# Mutating a minibinder against a four helix bundle protein

The target is a four helix bundle protein from the FCB group.

Target sequence: MKENVLRKKSLTFAVRIVNLSKYLRENKKEFTLSDQVLRSGTAIGAMICEAERSESTPDFIHKLKIAEKEANETLYWLELLKETQYITQTEYNSINDNTIELIKMLVSSIKTARANYKQQQNSSFVICNS

Starting binder sequence: DDLEKDFAEDLEEIEELFEKTYQRAAKIIEERNAGDPKLAAKLVKKAPRVPKRALLTWQAIFLGIPDEELEAALEEVDAAFQ

Modelled complex:
Amino acid sequence: MKENVLRKKSLTFAVRIVNLSKYLRENKKEFTLSDQVLRSGTAIGAMICEAERSESTPDFIHKLKIAEKEANETLYWLELLKETQYITQTEYNSINDNTIELIKMLVSSIKTARANYKQQQNSSFVICNS
Amino acid sequence: DDLEKDFAEDLEEIEELFEKTYQRAAKIIEERNAGDPKLAAKLVKKAPRVPKRALLTWQAIFLGIPDEELEAALEEVDAAFQ
């Protein structure tokens, strides 16, 4: 259920990043930073989809950590785009808030998955081995 | 204890990511400004090394800081860069 919301929000975010990249290329003639933010910003949702297909909790956590790294890299490129004046502070704040929301959700999901996995292993050892 | 170990490992990975990303950014800036090395050096020096918002978000979530306190801290960081 929570992963479904994360998938939806990450897809909406990816669409916004595609539009940002088009704006940078077409209106600002910026092609290198736009490629960087496009790759990292769209990779978030791709890795979330991969995590939904994981076969184990450790694999699920691993893939969400990759998605989180892509989200943090996206924060970097957004800050650089602002510092180089390719986007305004207002544009930066708006997209940055979306990115931070995704990071919050990813980190929270990883913490929960780790906690549940440890609890499941302890319960399984007691029940299955006795 | 396990939370502290997980936090330390995850933080190290995020810091390594930011260092690698900074190196890529520096190369882009240097190539774009190859005709003016003095300007290129200045811009590389100003490029972000660790996005403060990302670090604060990470710390807040691992430490269980409420969303309203995180948002206030992020606003203070944003104001400092204006």

All structures and effects on binding here are computed, so they are plausible estimates rather than measurements.

## Alanine 25 to proline, arginine 53 to valine

This variant ranks far lower than the starting design, which remains the reference, meaning the best design so far. In binder helix 1, Ala25 rests against target Tyr76 and Trp77, while Arg53 in helix 2 only grazes the target. The variant has no reliably predicted placement, so its contacts cannot be read. Proline plausibly distorts the helix at the interface, though the two mutations are not separated.

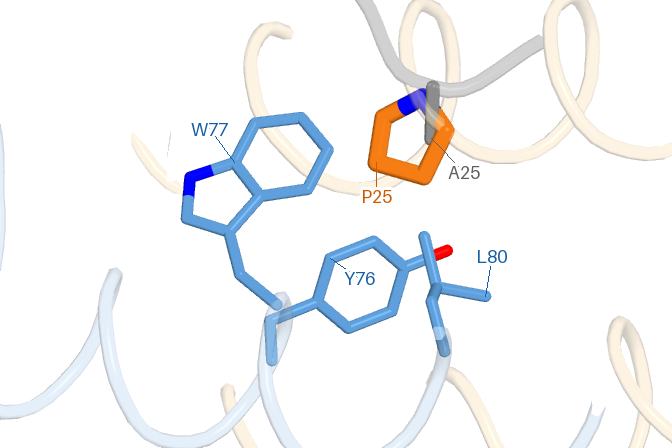
Alanine 25 to proline, with the old side chain in gray, the new one in orange, and target Tyr76, Trp77 and Leu80 in blue. Only one of the repeated predictions is pictured each time, with dashes for its possible hydrogen bonds; the discussion ignores those that don't recur across predictions.

## Glutamate 13 to arginine, phenylalanine 18 to tyrosine

With these helix 1 mutations, the design is predicted to bind far worse, and neither is kept. Binder Glu13 forms salt bridges with target Lys65 and Lys69. Arginine loses both and brings a positive charge close to Lys65. Binder Tyr18 preserves the packing against target Asn72 and adds a hydrogen bond, so the charge reversal is the likelier cause.

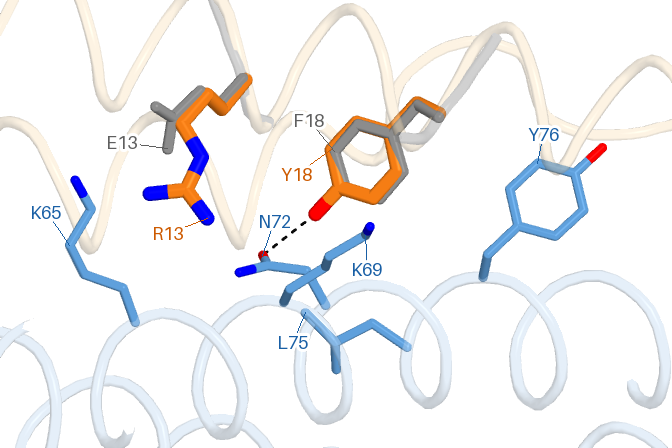
Glutamate 13 to arginine and phenylalanine 18 to tyrosine, with target Lys65, Lys69, Asn72 and Tyr76.

## Alanine 54 to tyrosine, tryptophan 58 to arginine

This helix 2 pair ranks about level with the reference, which stays. Binder Ala54 lies against target Leu75, which the larger tyrosine only skims. Binder Trp58 meets target Glu68 and Val107, whereas arginine finds no lasting partner. New packing elsewhere, including binder Leu3 against target Arg114 and Ala115, may offset these losses.

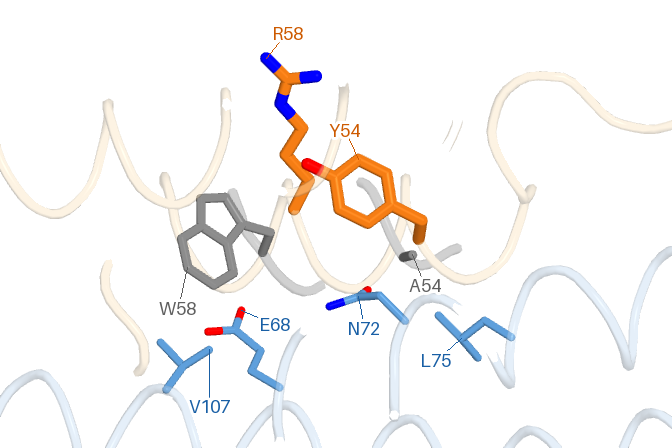
Alanine 54 to tyrosine and tryptophan 58 to arginine, with target Glu68, Asn72, Leu75 and Val107.

## Aspartate 6 to glutamine, arginine 53 to lysine

Predicted binding is essentially unchanged, and the variant is set aside. In binder helix 1, Gln6 still leans on target Arg114 but lacks the aspartate's salt bridge to target Lys118. Binder Lys53 remains positive and only lightly engaged, and binder Thr57 gains contact with target Lys104. The lost bridge seems dispensable here, as is common for charge pairs exposed to water.

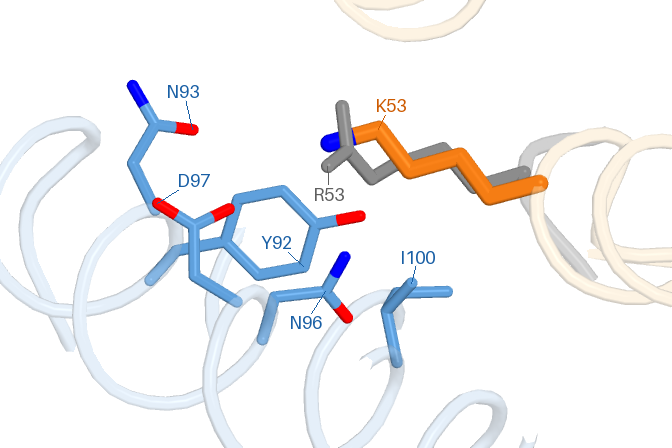
Arginine 53 to lysine, near target Tyr92, Asn93, Asn96, Asp97 and Ile100.

## Aspartate 2 to tryptophan, phenylalanine 18 to tyrosine, threonine 21 to valine

These helix 1 mutations perform much like the reference in silico and are not carried forward. Binder Trp2 gives up a salt bridge to target Lys118. Binder Val21, similar in shape to threonine, stays against target Tyr76 and Trp77 and also reaches Glu73. Binder Tyr18 hydrogen bonds to target Asn72 and adds contact with Tyr76. Its tolerance here supports the inference that Arg13 causes the earlier drop.

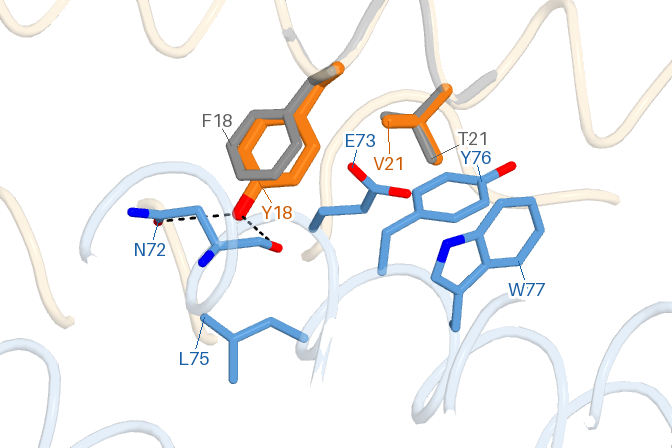
Threonine 21 to valine and phenylalanine 18 to tyrosine, with target Asn72, Glu73, Tyr76 and Trp77.

## Arginine 32 to glutamine, proline 51 to phenylalanine

This variant outperforms the starting design in silico and becomes the reference. In binder helix 1, Arg32 has a salt bridge to target Glu30 and hydrogen bonds to target Thr32 and Tyr86, while glutamine offers just a hydrogen bond to Glu30. In helix 2, Phe51 touches target Tyr76 less than proline does.

These local losses do not explain the gain. However, binder Lys46 and Arg49 now form salt bridges with target Glu83. Removing proline may let helix 2 settle differently, although neither mutation is tested alone.

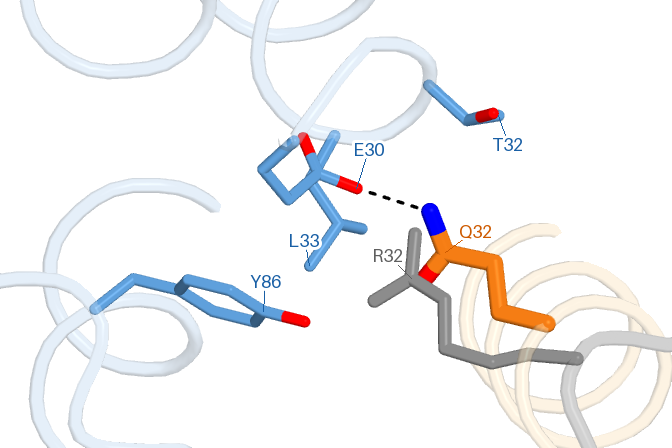
Arginine 32 to glutamine, beside target Glu30, Thr32, Leu33 and Tyr86.

## Leucine 3 to arginine, isoleucine 29 to histidine, glutamine 32 to arginine

Together these helix 1 mutations rank worse and are dropped. Binder Arg3 loses the leucine's faint contact with target Lys111. Binder Ile29 sits against target Leu80, whereas histidine meets Leu33 instead. The restored binder Arg32 hydrogen bonds to target Thr32 without recovering the Glu30 bridge, and binder Ala25 leaves target Tyr76. Poorer hydrophobic packing is a possible cause, but no single mutation can be blamed.

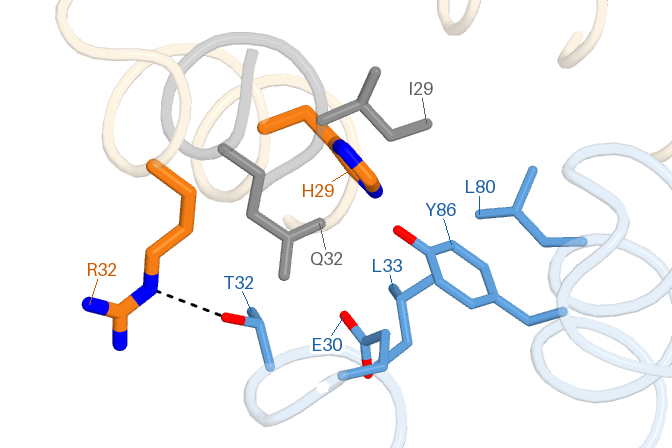
Glutamine 32 to arginine and isoleucine 29 to histidine, with target Glu30, Thr32, Leu33 and Leu80.

## Tyrosine 22 to methionine, arginine 49 to glutamate

The pair is predicted to bind better, and both mutations enter the reference. In binder helix 1, Tyr22 only brushes target Tyr76. Methionine nestles against that ring, and binder Phe18 now reaches it too. In helix 2, Glu49 replaces a salt bridge to target Glu83 with a nearby like charge, but binder Arg53 takes over the pairing. One reading is that improved packing around the flexible methionine outweighs a partly compensated repulsion.

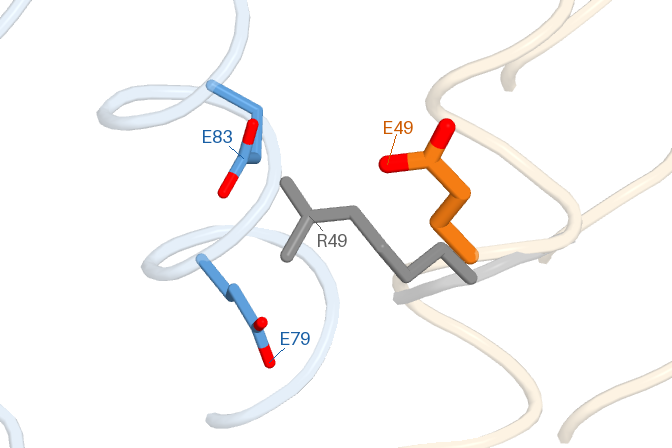
Arginine 49 to glutamate, with target Glu79 and Glu83.

## Methionine 22 to phenylalanine, valine 50 to isoleucine, glutamate 69 to aspartate

This combination underperforms in silico, so the reference holds. Binder Phe22 hardly reaches target Tyr76, which also loses its packing with binder Phe18 and its hydrogen bond to the backbone of binder Ala47. Binder Ile50 keeps the valine's contacts and adds target Glu83. Position 69, in binder helix 3, makes no persistent contact in either form. The loosening around Tyr76 suggests that a rigid ring fits position 22 less well than methionine.

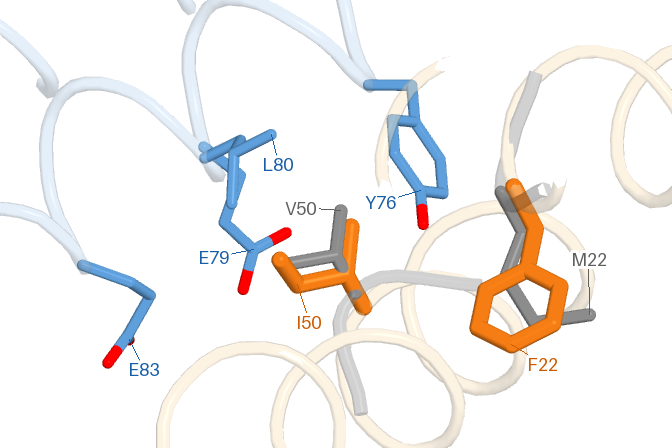
Valine 50 to isoleucine and methionine 22 to phenylalanine, with target Tyr76, Glu79, Leu80 and Glu83.

## Methionine 22 to tyrosine, glutamine 32 to arginine

Restoring these two starting residues gives a variant that ranks lower and is not kept. Binder Tyr22 makes only glancing contact with target Tyr76, and binder Phe18 again loses that ring. Binder Arg32 hydrogen bonds to target Thr32 in place of Glu30, while binder Arg24 and Ile28 lose packing with target Trp77 and Leu33, respectively. The pattern fits a preference for methionine, though arginine may contribute.

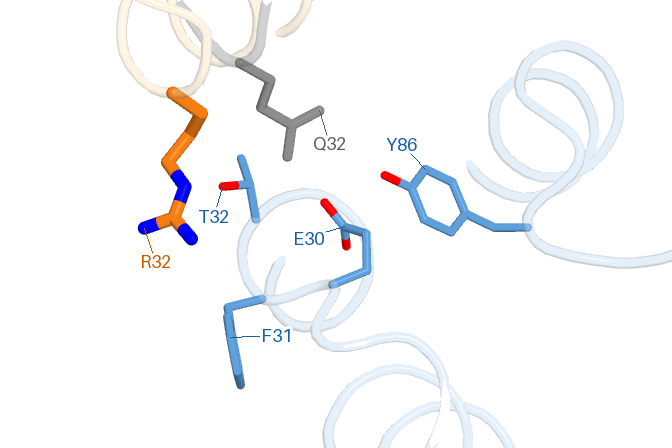
Glutamine 32 to arginine, with target Glu30, Phe31, Thr32 and Tyr86.

## Glutamate 13 to glutamine, phenylalanine 18 to asparagine, glutamine 32 to asparagine

This variant ranks far worse, leaving the reference in place. Binder Gln13 trades the salt bridges to target Lys65 and Lys69 for a hydrogen bond to Lys65. Binder Asn18 hydrogen bonds to target Asn72 but lacks the ring's packing, and binder Asn32 touches target Thr32 instead of Glu30.

The whole binder shifts, and its Thr21 comes away from target Tyr76 and Trp77. Neutral amides appear to be poor substitutes for the charge and the aromatic surface, although their individual costs are unknown.

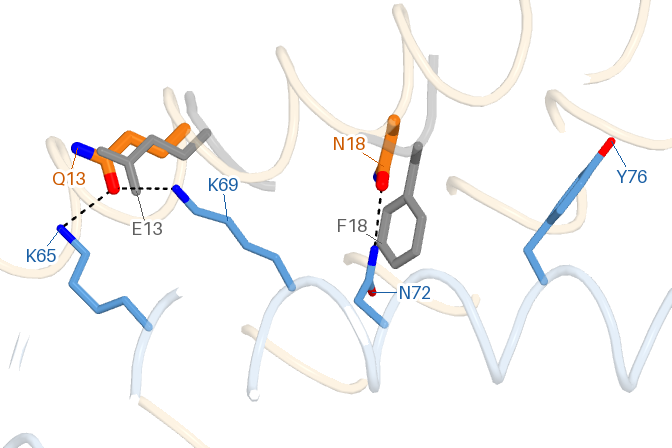
Glutamate 13 to glutamine and phenylalanine 18 to asparagine, with target Lys65, Lys69, Asn72 and Tyr76.

## Glutamine 32 to arginine, glutamate 49 to arginine

With both arginines, the design ranks about the same, and the reference is unchanged. Binder Arg32 turns a hydrogen bond with target Glu30 into a salt bridge, and binder Arg49 replaces repulsion from target Glu83 with attraction. Meanwhile, binder Arg53 loses its own bridge to Glu83, and binder Ala25 loses target Tyr76. A new salt bridge may add little when it displaces another.

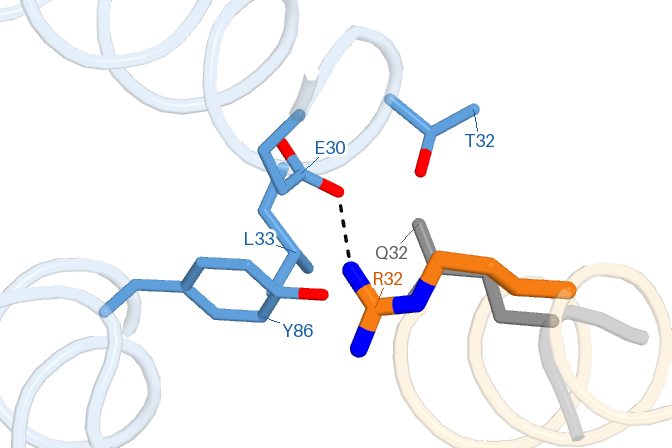
Glutamine 32 to arginine, near target Glu30, Thr32, Leu33 and Tyr86.

## Threonine 21 to isoleucine, methionine 22 to tyrosine

These neighboring mutations underperform by a wide margin in silico and are discarded. Binder Ile21 keeps target Tyr76 and gains Glu73 but loses Trp77. Binder Tyr22 again scarcely meets Tyr76, and the contacts of binder Phe18 and Ala47 with that residue disappear. Since valine is tolerated at position 21 in an earlier variant, the extra bulk of isoleucine may be compounding the loss of methionine.

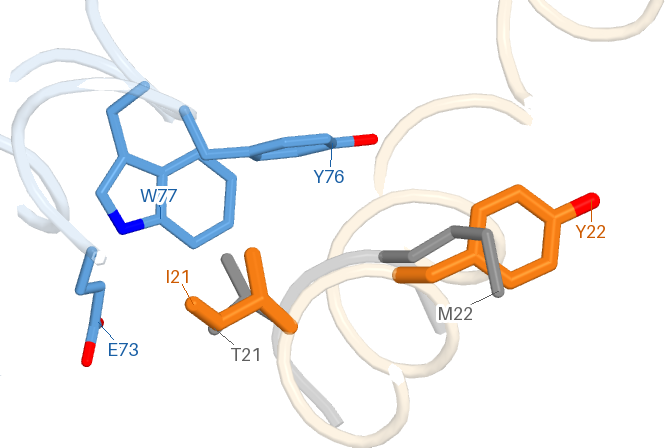
Threonine 21 to isoleucine and methionine 22 to tyrosine, with target Glu73, Tyr76 and Trp77.

## Isoleucine 61 to tyrosine, aspartate 67 to tyrosine

The double tyrosine variant is predicted to bind worse and is not retained. In binder helix 2, Ile61 fits a largely nonpolar patch formed by target Ile100, Ile103, Lys104 and Val107. Tyrosine reaches only Ile100 and Lys104. In binder helix 3, Tyr67 loses the aspartate's salt bridge to target Lys104. Poorer shape matching, the missing charge, or both could account for the result.

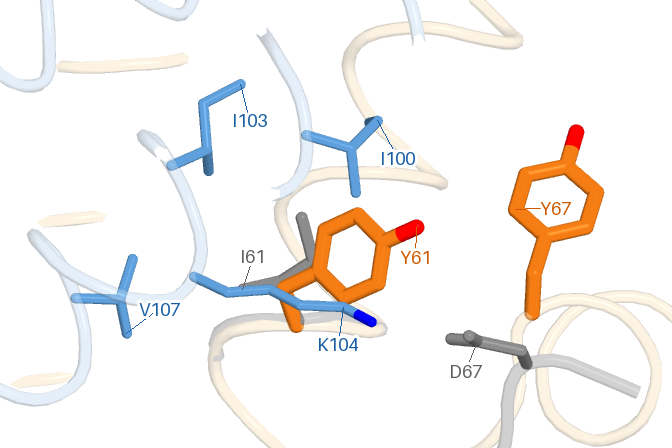
Isoleucine 61 to tyrosine and aspartate 67 to tyrosine, with target Ile100, Ile103, Lys104 and Val107.

## Glutamine 32 to arginine, glutamate 49 to arginine, phenylalanine 51 to alanine

This variant ranks higher and becomes the reference. Binder Arg32 forms a salt bridge with target Glu30 and hydrogen bonds with target Thr32 and Tyr86, while binder Arg49 pairs with target Glu83. Binder Ala51 sits against target Tyr76, which phenylalanine only grazes.

The same two arginines without alanine make no appreciable difference, so the comparison points to position 51 as the source of the gain in this background. A small, helix-favoring side chain probably lets helix 2 fit more closely against the target ring.

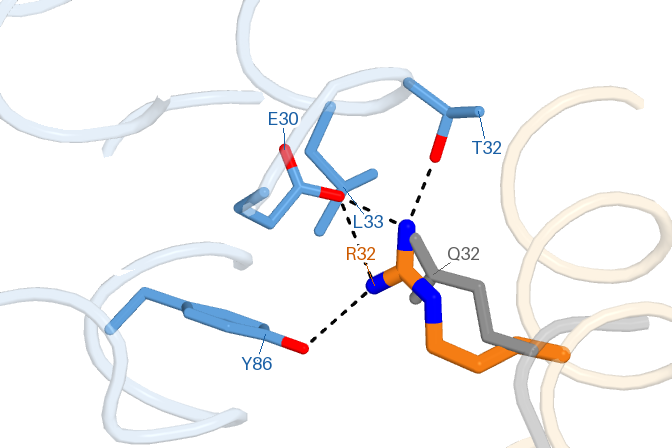
Glutamine 32 to arginine, among target Glu30, Thr32, Leu33 and Tyr86.

## Leucine 17 to glutamine, arginine 53 to histidine

The variant ranks lower than the new reference, and neither mutation is kept. In binder helix 1, Leu17 lies across target Lys69 and Asn72. Glutamine stays against Lys69 and hydrogen bonds to its backbone, but loses Asn72. In helix 2, His53 reduces a salt bridge with target Glu79 to a hydrogen bond. Binder Ile14 and Met22 also lose target Asn72 and Tyr76, respectively. The new hydrogen bonds apparently do not repay the lost packing and charge pairing.

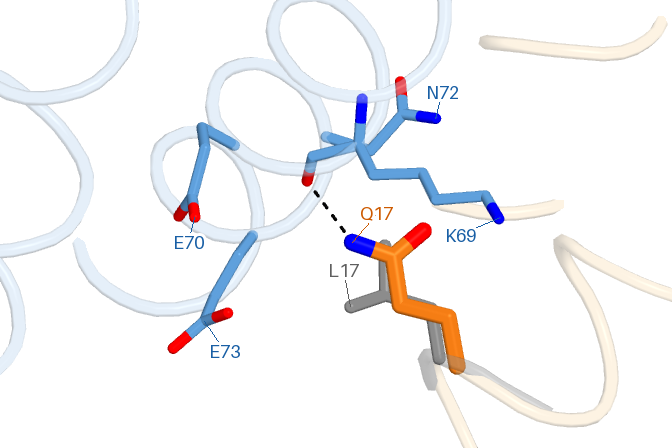
Leucine 17 to glutamine, with target Lys69, Glu70, Asn72 and Glu73.

## The final design

The best design overall is the variant that combines glutamine 32 to arginine, glutamate 49 to arginine and phenylalanine 51 to alanine, with Met22 inherited.

Final binder sequence: DDLEKDFAEDLEEIEELFEKTMQRAAKIIEERNAGDPKLAAKLVKKAPRVAKRALLTWQAIFLGIPDEELEAALEEVDAAFQ

It ranks far higher than the start, and its interface is predicted with confidence. Both arginines restore starting residues, so the net mutations are tyrosine 22 to methionine and proline 51 to alanine, each facing target Tyr76.

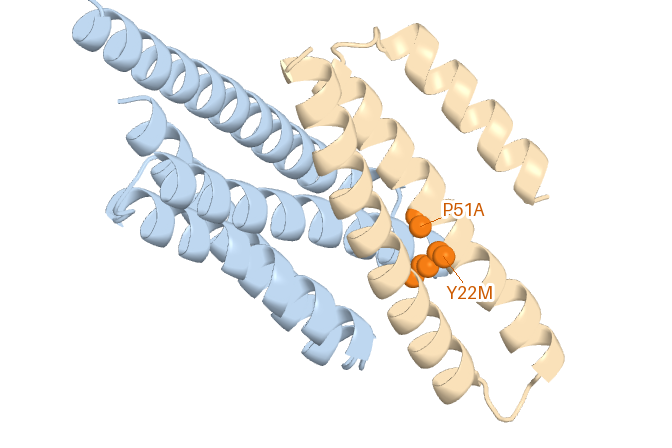
The final complex, with the target in pale blue, the binder in pale orange, and side chains that differ from the start as orange spheres.

## What this target wants from a binder

The predictions favor close packing around target Asn72, Tyr76 and Trp77. On the binder, this means leucine at 17, an aromatic ring at 18, a compact threonine or valine at 21, flexible methionine at 22, and small alanines at 25 and 51. Binder Ile61 covers a second nonpolar patch, around target Ile103 and Val107.

Among the charges, the predictions most clearly favor an acidic residue at binder position 13, facing target Lys65 and Lys69. Binder Asp10 also pairs with basic target residues, while binder Arg24, Arg32, Lys46, Arg49 and Arg53 meet target glutamates. The bridges from positions 32 and 49 appear negotiable.

Lower-ranking variants suggest avoiding proline at binder position 25, a neutral or positive residue at 13, polar amides at 17 and 18, isoleucine at 21, and aromatic rings at 22 or 61. Because these mutations come in combinations, each warning is an inference. Overall, the predictions favor side chains sized to fit around target Tyr76 over added bulk or extra hydrogen bonds.